Designing a minibinder against a RimI-like acetylase

The starting design is a 65-residue minibinder that lays its first strand alongside a strand of its target, a ribosomal protein S18 acetylase RimI-like enzyme from Actinomycetes. Every structure and outcome here is computed, and nothing has been measured.

Starting design: MSFFFSFFIYLFLFDENGELVEVYIYSPKDGVIILYDKDGNLRKLLRENEDGTWRVVAEYPADDR

Target: MCALLARQQPSSRYPFQWPLPYPVEDFVVRPGELAAAVAEHDGEIVGHVSVTSLIASTASGDVATAFERATGRPAAELAAVSVLFVDPGVRGEGVGRRLLETAARHIRALGRQPVLDVVPTHLNAVRLYRHLGWIDIGTMRPGWLDEEEPEVLLMTLPAVPPAPAEPAQSRAAEQSRSA

Folding the sequences together gives this model.
Amino acid sequence: MCALLARQQPSSRYPFQWPLPYPVEDFVVRPGELAAAVAEHDGEIVGHVSVTSLIASTASGDVATAFERATGRPAAELAAVSVLFVDPGVRGEGVGRRLLETAARHIRALGRQPVLDVVPTHLNAVRLYRHLGWIDIGTMRPGWLDEEEPEVLLMTLPAVPPAPAEPAQSRAAEQSRSA
Amino acid sequence: MSFFFSFFIYLFLFDENGELVEVYIYSPKDGVIILYDKDGNLRKLLRENEDGTWRVVAEYPADDR
Repeated sequence: MCALLARQQPSSRYPFQWPLPYPVEDFVVRPGELAAAVAEHDGEIVGHVSVTSLIASTASGDVATAFERATGRPAAELAAVSVLFVDPGVRGEGVGRRLLETAARHIRALGRQPVLDVVPTHLNAVRLYRHLGWIDIGTMRPGWLDEEEPEVLLMTLPAVPPAPAEPAQSRAAEQSRSA
Repeated sequence: MSFFFSFFIYLFLFDENGELVEVYIYSPKDGVIILYDKDGNLRKLLRENEDGTWRVVAEYPADDR
């Protein structure tokens, strides 16, 4: 998986910080991991995703606090999707979508709300998340991000589809849509 | 043709100590989940319903041997 991460980084620009200032293994295997998924095709691993706790992880208190403020829920009721990447050789086959859906379903099975953060210049990732029903809930500046870079985008997957559309100022009408 | 491309998703579940608890093998093509415990023993077989929910179609007791 570390070799797959390195192979795909130049084209995806994920991770944003590259080369990493620490072993690549520590990016892929994170403290507070609740679950991990891999996609396998013909005996080869072609994708990865992690589900991480916001409490048990060494993720900075800034990130956990930002998600608590953005969702109105304590961090213990949340779980993060992270370390999502796909082999460039299988792009367009739905691997990334299935990994993300698998992670989100598991987070919900834990009784938690799925959240993620993403560098907003990772346009393909942001487009995928929005297509799959993830909504913007805020931004924040993590300690590793240079001051001249845009803040990372915070997103969540809403727990239940909203009620039928209202004639005016509805929450669905306020959801961000890229286009 | 894209219908020849298939893949499996292996979902590994961990406890608070980072120790493996369960492994799910998910076939998106077949709408099937197979659950194994940490020792590789088959525990459950699930099928996907039309509404996207899952139903257990077989269970195998652990530690009955």

The binder's Phe8, Tyr10, Phe12 and Phe14 form backbone hydrogen bonds with the target's Glu40, Val38, Ala36 and Leu34, respectively. Between them, Ile9, Leu11 and Leu13 face the target helix that carries Arg98, Leu99, Thr102 and His106. The binder's loop residues Phe5 and Phe7 gather around target Val95, and its Pro28 rests against target Arg98. Each step edits the template, meaning the best binder so far.

Binder Tyr10 lies against target Val38 and Glu40, Leu11 against Thr102 and His106, and Phe14 against Glu33, Leu34 and Ala35. What does Tyr10Phe + Leu11Gln + Phe14Gln do?

The variant ranks far lower and cannot be placed reliably on the target, so there are no new contacts to read. Trading hydrophobic side chains for polar glutamines probably undermines the strand's packing, though no single edit can be blamed.

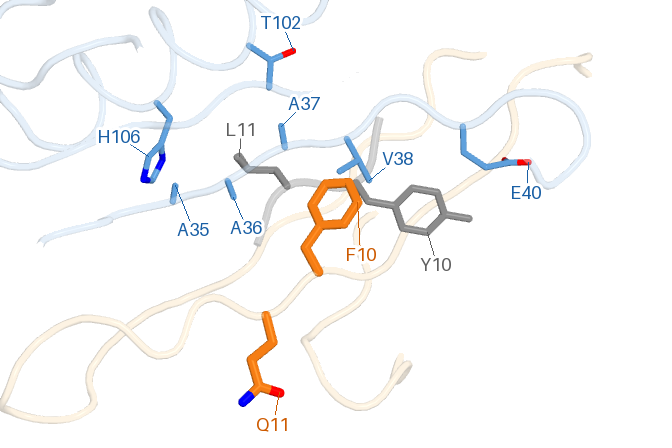
Tyr10Phe + Leu11Gln is laid onto the earlier pose near target Val38, Glu40, Thr102 and His106, with old side chains gray, new ones orange and target residues blue. Here and below, any dashes link polar atoms that lie close in one sampled model; the text counts only contacts that most of the models share.

Binder Leu13 touches target His106. How does Leu13Val fare?

The modelled interface improves, and this design becomes the template. Val13 still touches His106, while binder Ile9 gains contact with target Ala39 and Thr102. Valine is compact and favors strands, which may let this stretch settle closer to the target.

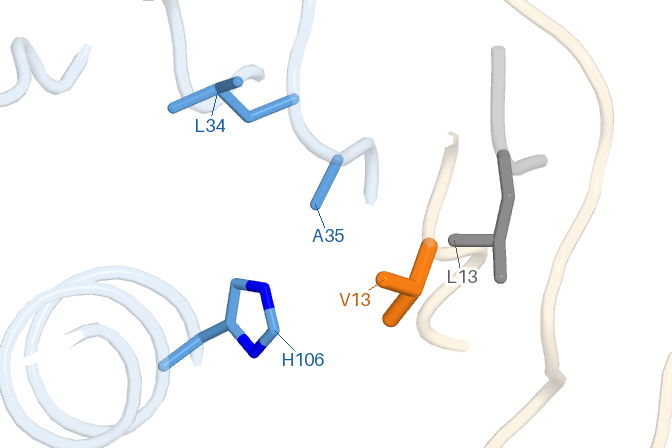
Leu13Val is shown beside target Leu34, Ala35 and His106.

Binder Phe12 meets target Ala36 through a backbone hydrogen bond. What follows from adding a hydroxyl with Phe12Tyr?

The ranking is about the same, and the template stays. Tyr12 keeps the backbone bond, while binder Tyr10 gains a hydrogen bond to target Glu40 and loses its packing on Val38. Position 12 seems to contribute mainly through its main chain.

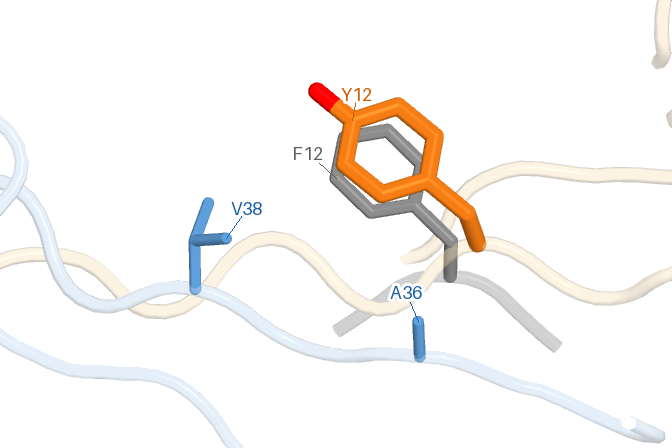
Phe12Tyr appears with target Ala36 and Val38.

What if Phe12Lys puts a flexible, charged side chain on that same backbone link to target Ala36?

This variant ranks about level with the template and is not kept. The backbone bond survives, and binder Tyr10 again bonds to target Glu40. Since phenylalanine, tyrosine and lysine serve alike, the side chain here probably matters little to the interface.

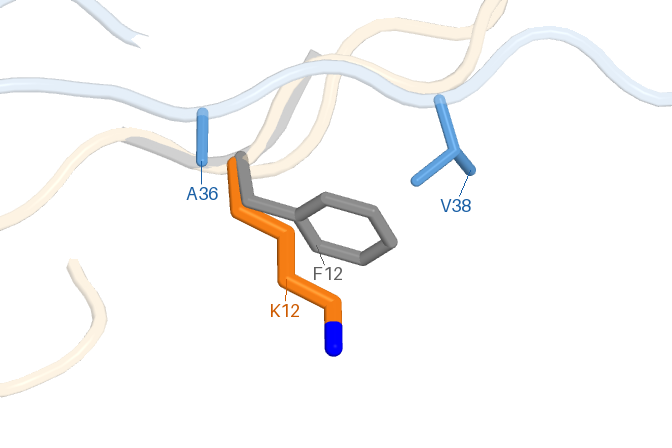
Phe12Lys is drawn next to target Ala36 and Val38.

Binder Ile9 sits among target Ala39, Arg98, Leu99 and Thr102, Phe12 pairs with Ala36, and Asp51 lies in a loop with no lasting target contact. Where does Ile9Met + Phe12Tyr + Asp51Tyr rank?

It comes out roughly even, leaving the template in place. Met9 and Tyr12 keep their predecessors' partners, and Tyr51 finds none. Elsewhere, gains that include a salt bridge from binder Glu48 to target Arg105 may offset binder Leu11 losing target Ala37 and Thr102.

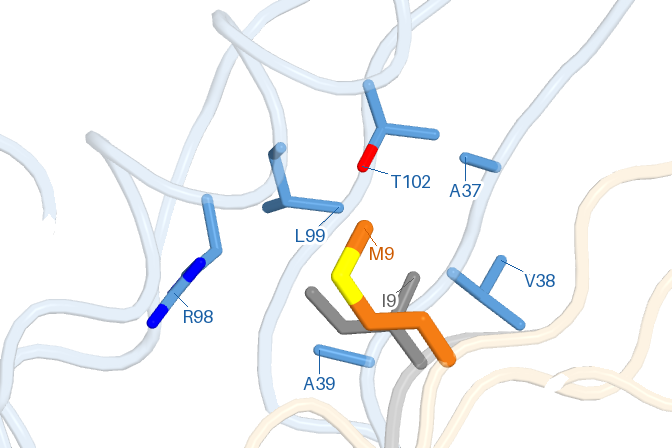
Ile9Met is shown among target Ala39, Arg98, Leu99 and Thr102.

Binder Asp51 has no regular partner on the target. What happens when Asp51Pro constrains its loop?

The modelled interface is essentially unchanged, and the edit is dropped. Pro51 makes no lasting contact either, which suggests that this position lies outside the working interface.

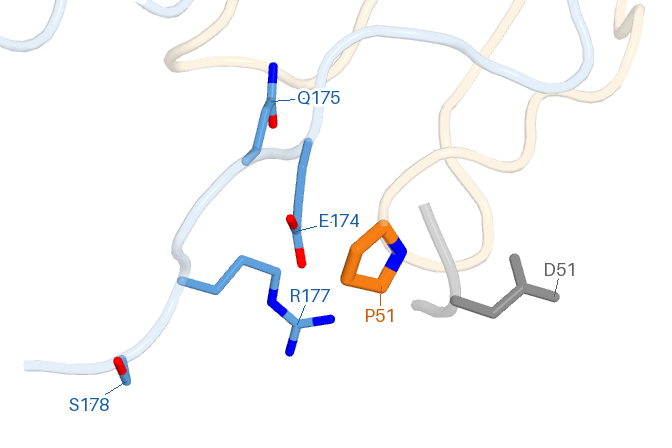
Asp51Pro appears with target Glu174, Gln175, Arg177 and Ser178.

Binder Val13 rests on target His106. How does an aromatic ring, introduced by Val13Phe, compare?

The modelled interface deteriorates sharply, so valine stays. Phe13 still reaches His106, but binder Leu11 loses that residue, and Ile9 loses target Ala39 and Thr102. The ring probably props the strand away from the helix, consistent with valine outranking the larger leucine here.

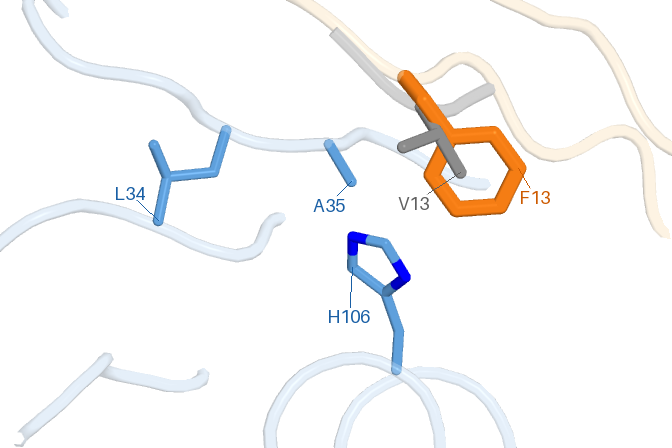
Val13Phe is drawn beside target Leu34, Ala35 and His106.

Binder Phe5 covers target His41, Val90, Glu93 and Val95; Ile9 touches Ala39, Arg98, Leu99 and Thr102; and Pro28 leans on Arg98. What comes of Phe5Ile + Ile9Val + Pro28Leu?

The design ranks much lower and is discarded. Ile5 no longer reaches Val95, Val9 keeps only Leu99 and Thr102, and Leu28 stays on Arg98. Binder Trp54 picks up target Arg105. Thinner hydrophobic packing is a plausible cause, but this step cannot divide the loss among its edits.

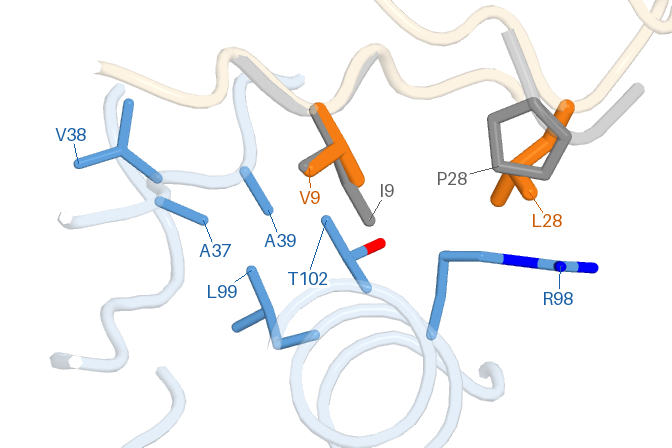
Ile9Val + Pro28Leu is shown near target Ala39, Arg98, Leu99 and Thr102.

Binder Tyr10 lies over target Val38 and Glu40, Pro28 touches Arg98, and Asp51 has no steady partner. How does the model respond to Tyr10Leu + Pro28Lys + Asp51Ala?

This combination ranks lower than the template, which stands. The binder shifts, and Leu10 retains its backbone bond and packing with Val38 but loses Glu40. Lys28 lies against target Arg98, which loses a hydrogen bond from binder Tyr26. Either the missing ring or the neighboring positive charges could contribute.

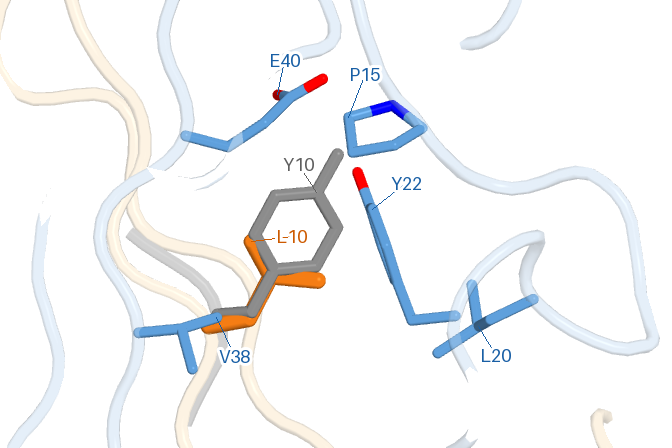
Tyr10Leu appears near target Tyr22, Val38 and Glu40, with the old binder laid onto the new pose.

In the template, binder Phe7 nestles against target His41, Gly94, Val95 and Arg98. What is the effect of Phe7Asp?

The modelled interface deteriorates, and Phe7 is retained. In a shifted pose, Asp7 hydrogen-bonds to the backbone of target Glu40 and Asp42, but sits close to Asp42's negative charge. Binder Phe5 loses target Val95, Ser6 its bond to His41, and Ile9 its contact with Leu99. The ring apparently helps seat its neighbors.

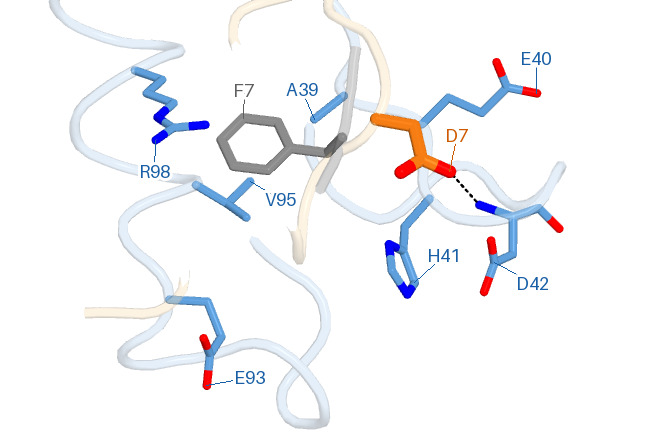
Phe7Asp is drawn with target Glu40, His41, Asp42, Val95 and Arg98.

Binder Ile9 contacts target Ala39, Arg98, Leu99 and Thr102. What does Ile9Val do on its own?

The ranking hardly moves, and the template keeps isoleucine. Val9 touches only Thr102, so the contacts do not explain the even result. It does suggest that the earlier fall with Phe5Ile + Ile9Val + Pro28Leu came from the other edits or from the combination.

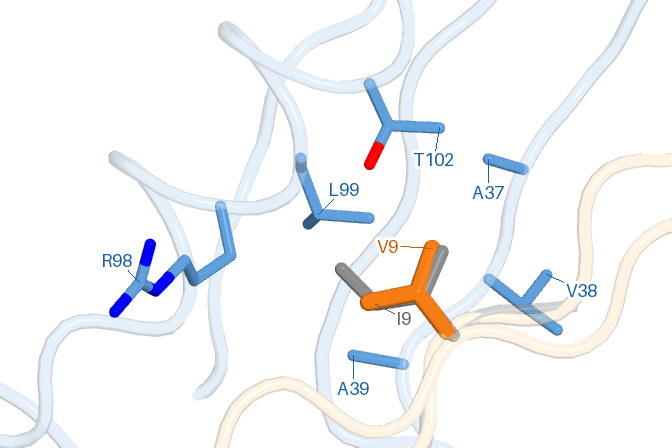
Ile9Val is shown among target Ala39, Arg98, Leu99 and Thr102.

Binder Val13 touches target His106, Tyr26 hydrogen-bonds to Arg98, and Asp37 makes no consistent contact. How does Val13Pro + Tyr26Phe + Asp37Thr turn out?

It ranks far lower, and none of it is kept. Pro13 remains on His106, Phe26 rests on target Thr102 without the Arg98 bond, and Thr37 stays unengaged. Binder Leu11 loses target Ala37. Proline may distort the pairing strand, although the lost hydroxyl or the edit at 37 could share responsibility.

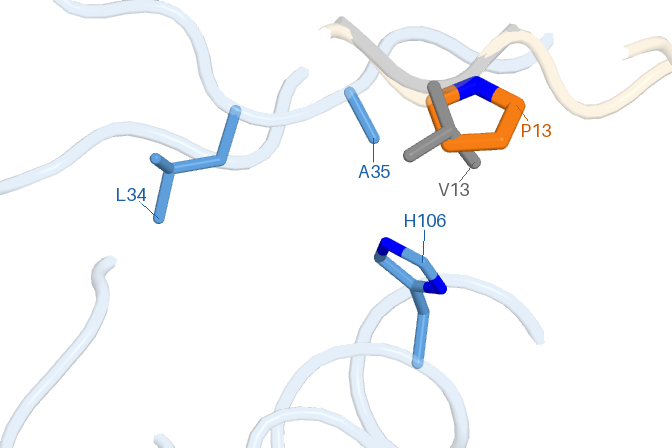
Val13Pro appears beside target Leu34, Ala35 and His106.

With binder Phe7 on target His41, Gly94, Val95 and Arg98, Tyr10 on Val38 and Glu40, and Asp51 unengaged, what does Phe7Glu + Tyr10Phe + Asp51Glu bring?

The result ranks lower, so the template holds. Glu7 forms a salt bridge with Arg98, Phe10 keeps the tyrosine's contacts, and Glu51 stays free. Binder Phe5 loses target Val90 and Val95, while Ser6 trades its bond to His41 for one to Asp42. The new charge pair seems a poor exchange for the loop's hydrophobic packing.

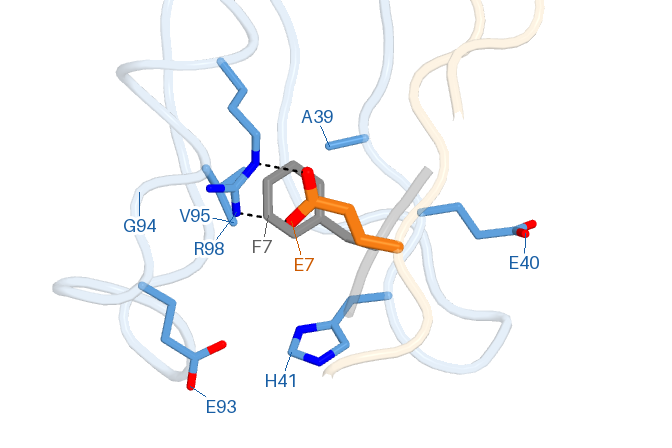
Phe7Glu is drawn near target His41, Gly94, Val95 and Arg98.

Binder Ser6 makes a backbone hydrogen bond to target His41. Where does Ser6Pro leave the design?

The modelled interface is about as good as before, and serine stays. Pro6 preserves the bond, presumably because it relies on the backbone carbonyl, which proline still offers.

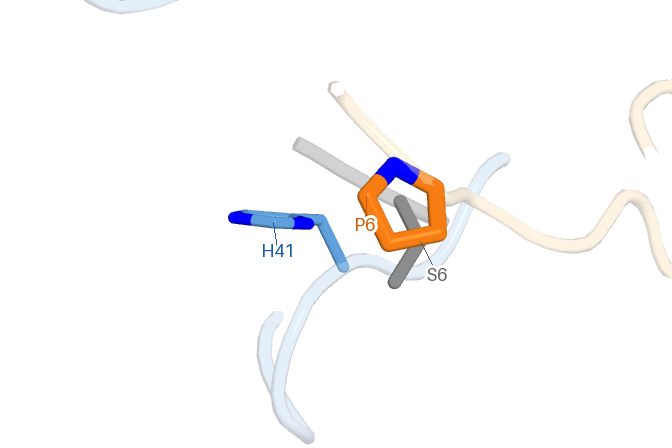
Ser6Pro is shown with target His41.

Binder Ser2 just grazes target Glu93, Phe7 lies against His41, Gly94, Val95 and Arg98, and Ile33 has no stable contact. What results from Ser2Tyr + Phe7Leu + Ile33Phe?

The modelled interface deteriorates greatly, and the edits are set aside. The binder moves: Tyr2 has no steady partner, Leu7 touches target Ala39 and Val95, and Phe33 only brushes Arg105. Binder Trp54 gains target Arg105 while Leu11 loses Ala37. Removing the ring at 7 may again be costly, but that edit is not isolated here.

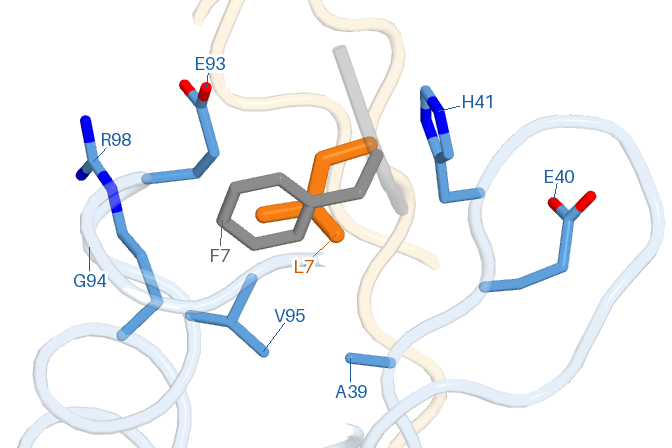
Phe7Leu appears among target Ala39, His41, Val95 and Arg98.

On the binder's second and third strands, Tyr26 hydrogen-bonds to target Arg98, while Ser27 and Ile33 lack steady contacts. What does Tyr26Gln + Ser27Asp + Ile33Glu do?

The design ranks higher and becomes the template. In an adjusted pose, Gln26 hydrogen-bonds to target Thr102, binder Glu33 forms a salt bridge with target Arg105, and Asp27 stays unpaired. Target Arg98 gains a salt bridge from binder Glu48 and a backbone hydrogen bond from Pro28. Binder Trp54 settles on Arg105, although Ile9 gives up target Ala39 and Thr102. Together the edits probably suit the helix's polar, positively charged side.

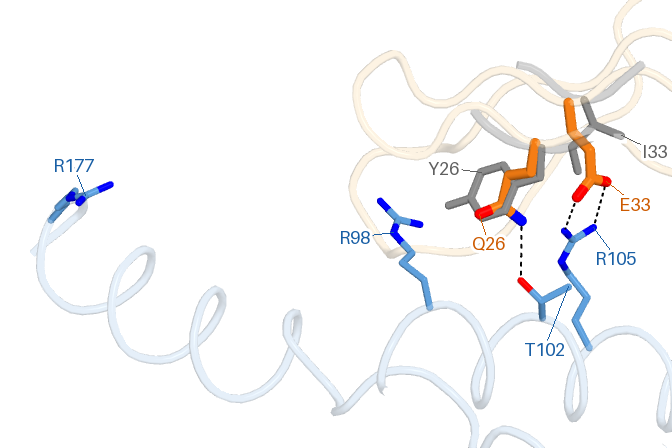
Tyr26Gln + Ile33Glu is drawn with target Arg98, Thr102 and Arg105.

Binder Ile9 now touches target Arg98 and Leu99, Phe14 covers target Glu33, Leu34 and Ala35, and the binder's own Glu33 pairs with target Arg105. How does Ile9Leu + Phe14Tyr + Glu33Tyr compare?

Against the new template it ranks far lower and is rejected. Leu9 adds target Thr102 and Tyr14 keeps the old contacts, but Tyr33 bonds to Arg98 in place of the salt bridge. As the pose changes, binder Gln26 switches from Thr102 to Arg98, Pro28 loses Arg98, and Glu48 pairs with Arg105. Disturbing this polar network may explain the fall, though the edits are not separated.

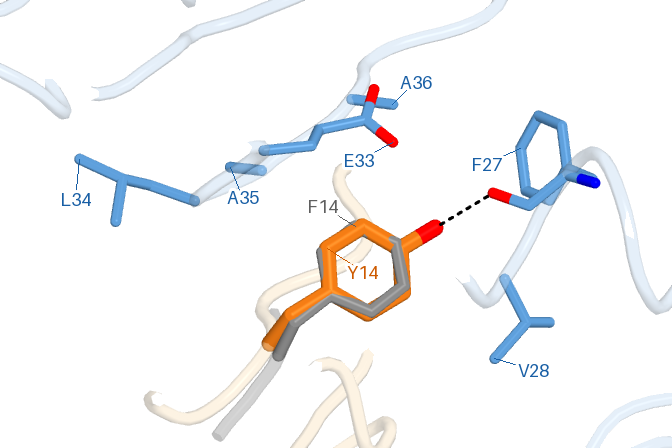
Phe14Tyr is shown near target Glu33, Leu34 and Ala35, with the old binder laid onto the new pose.

Binder Phe7 rests on target Gly94, Val95 and Arg98. What happens with a positive charge there, through Phe7Arg?

The modelled interface deteriorates, leaving the template as it is. The binder shifts, and Arg7 makes a backbone bond with target Glu40 and a salt bridge with Asp42. Binder Ile9 regains target Ala39, but Phe5 loses Val90. With either charge at this position, new polar contacts seem unable to replace the ring's packing.

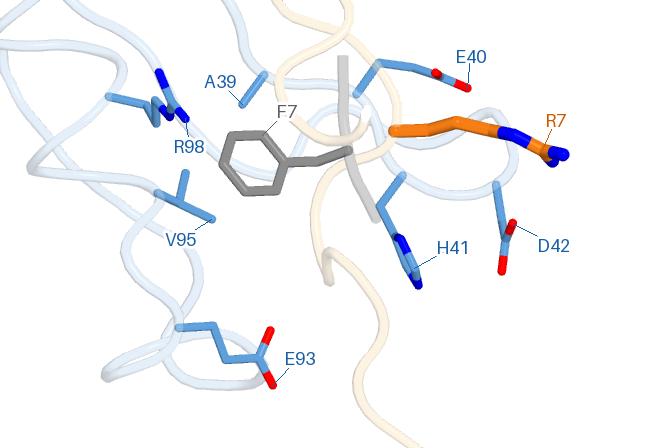
Phe7Arg appears with target Glu40, Asp42, Val95 and Arg98.

The best design overall carries Leu13Val + Tyr26Gln + Ser27Asp + Ile33Glu. It ranks far higher than the start, and its interface is predicted with confidence.

Final design: MSFFFSFFIYLFVFDENGELVEVYIQDPKDGVEILYDKDGNLRKLLRENEDGTWRVVAEYPADDR

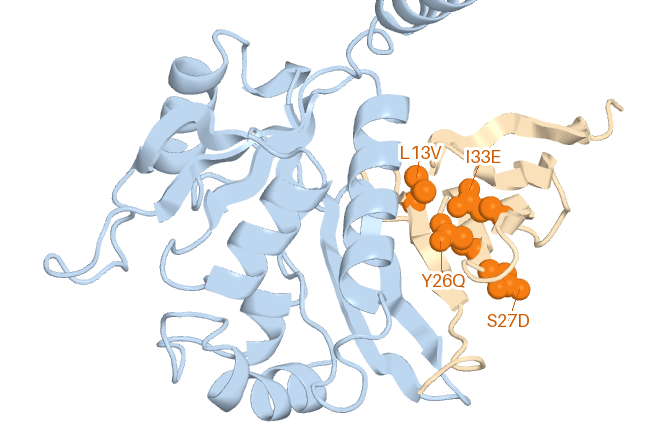
The final complex has the target in pale blue and the binder in pale orange, with side chains that differ from the start as orange spheres.

The predictions favor a binder whose positions 8, 10, 12 and 14 pair through the backbone with the target strand from Leu34 to Glu40. Facing the target helix, they favor hydrophobic side chains at binder positions 9 and 11 and a compact valine at 13. Phenylalanine is preferred at 7. The rings at 5, 10 and 14 and the proline at 28 also look worth keeping, although the evidence for them, as for Leu11, comes only from combined edits. Beyond the first strand, the favored arrangement is polar, with binder Gln26 meeting target Thr102, and binder Glu33 and Glu48 meeting target Arg105 and Arg98.

Binder positions 6, 12 and 51 tolerate the single edits tried, and 9 accepts valine. The predictions argue against a charge at 7 or a bulky ring at 13 and, less directly, against proline at 13, polar replacements at 11 and 14, and giving up the acid at 33.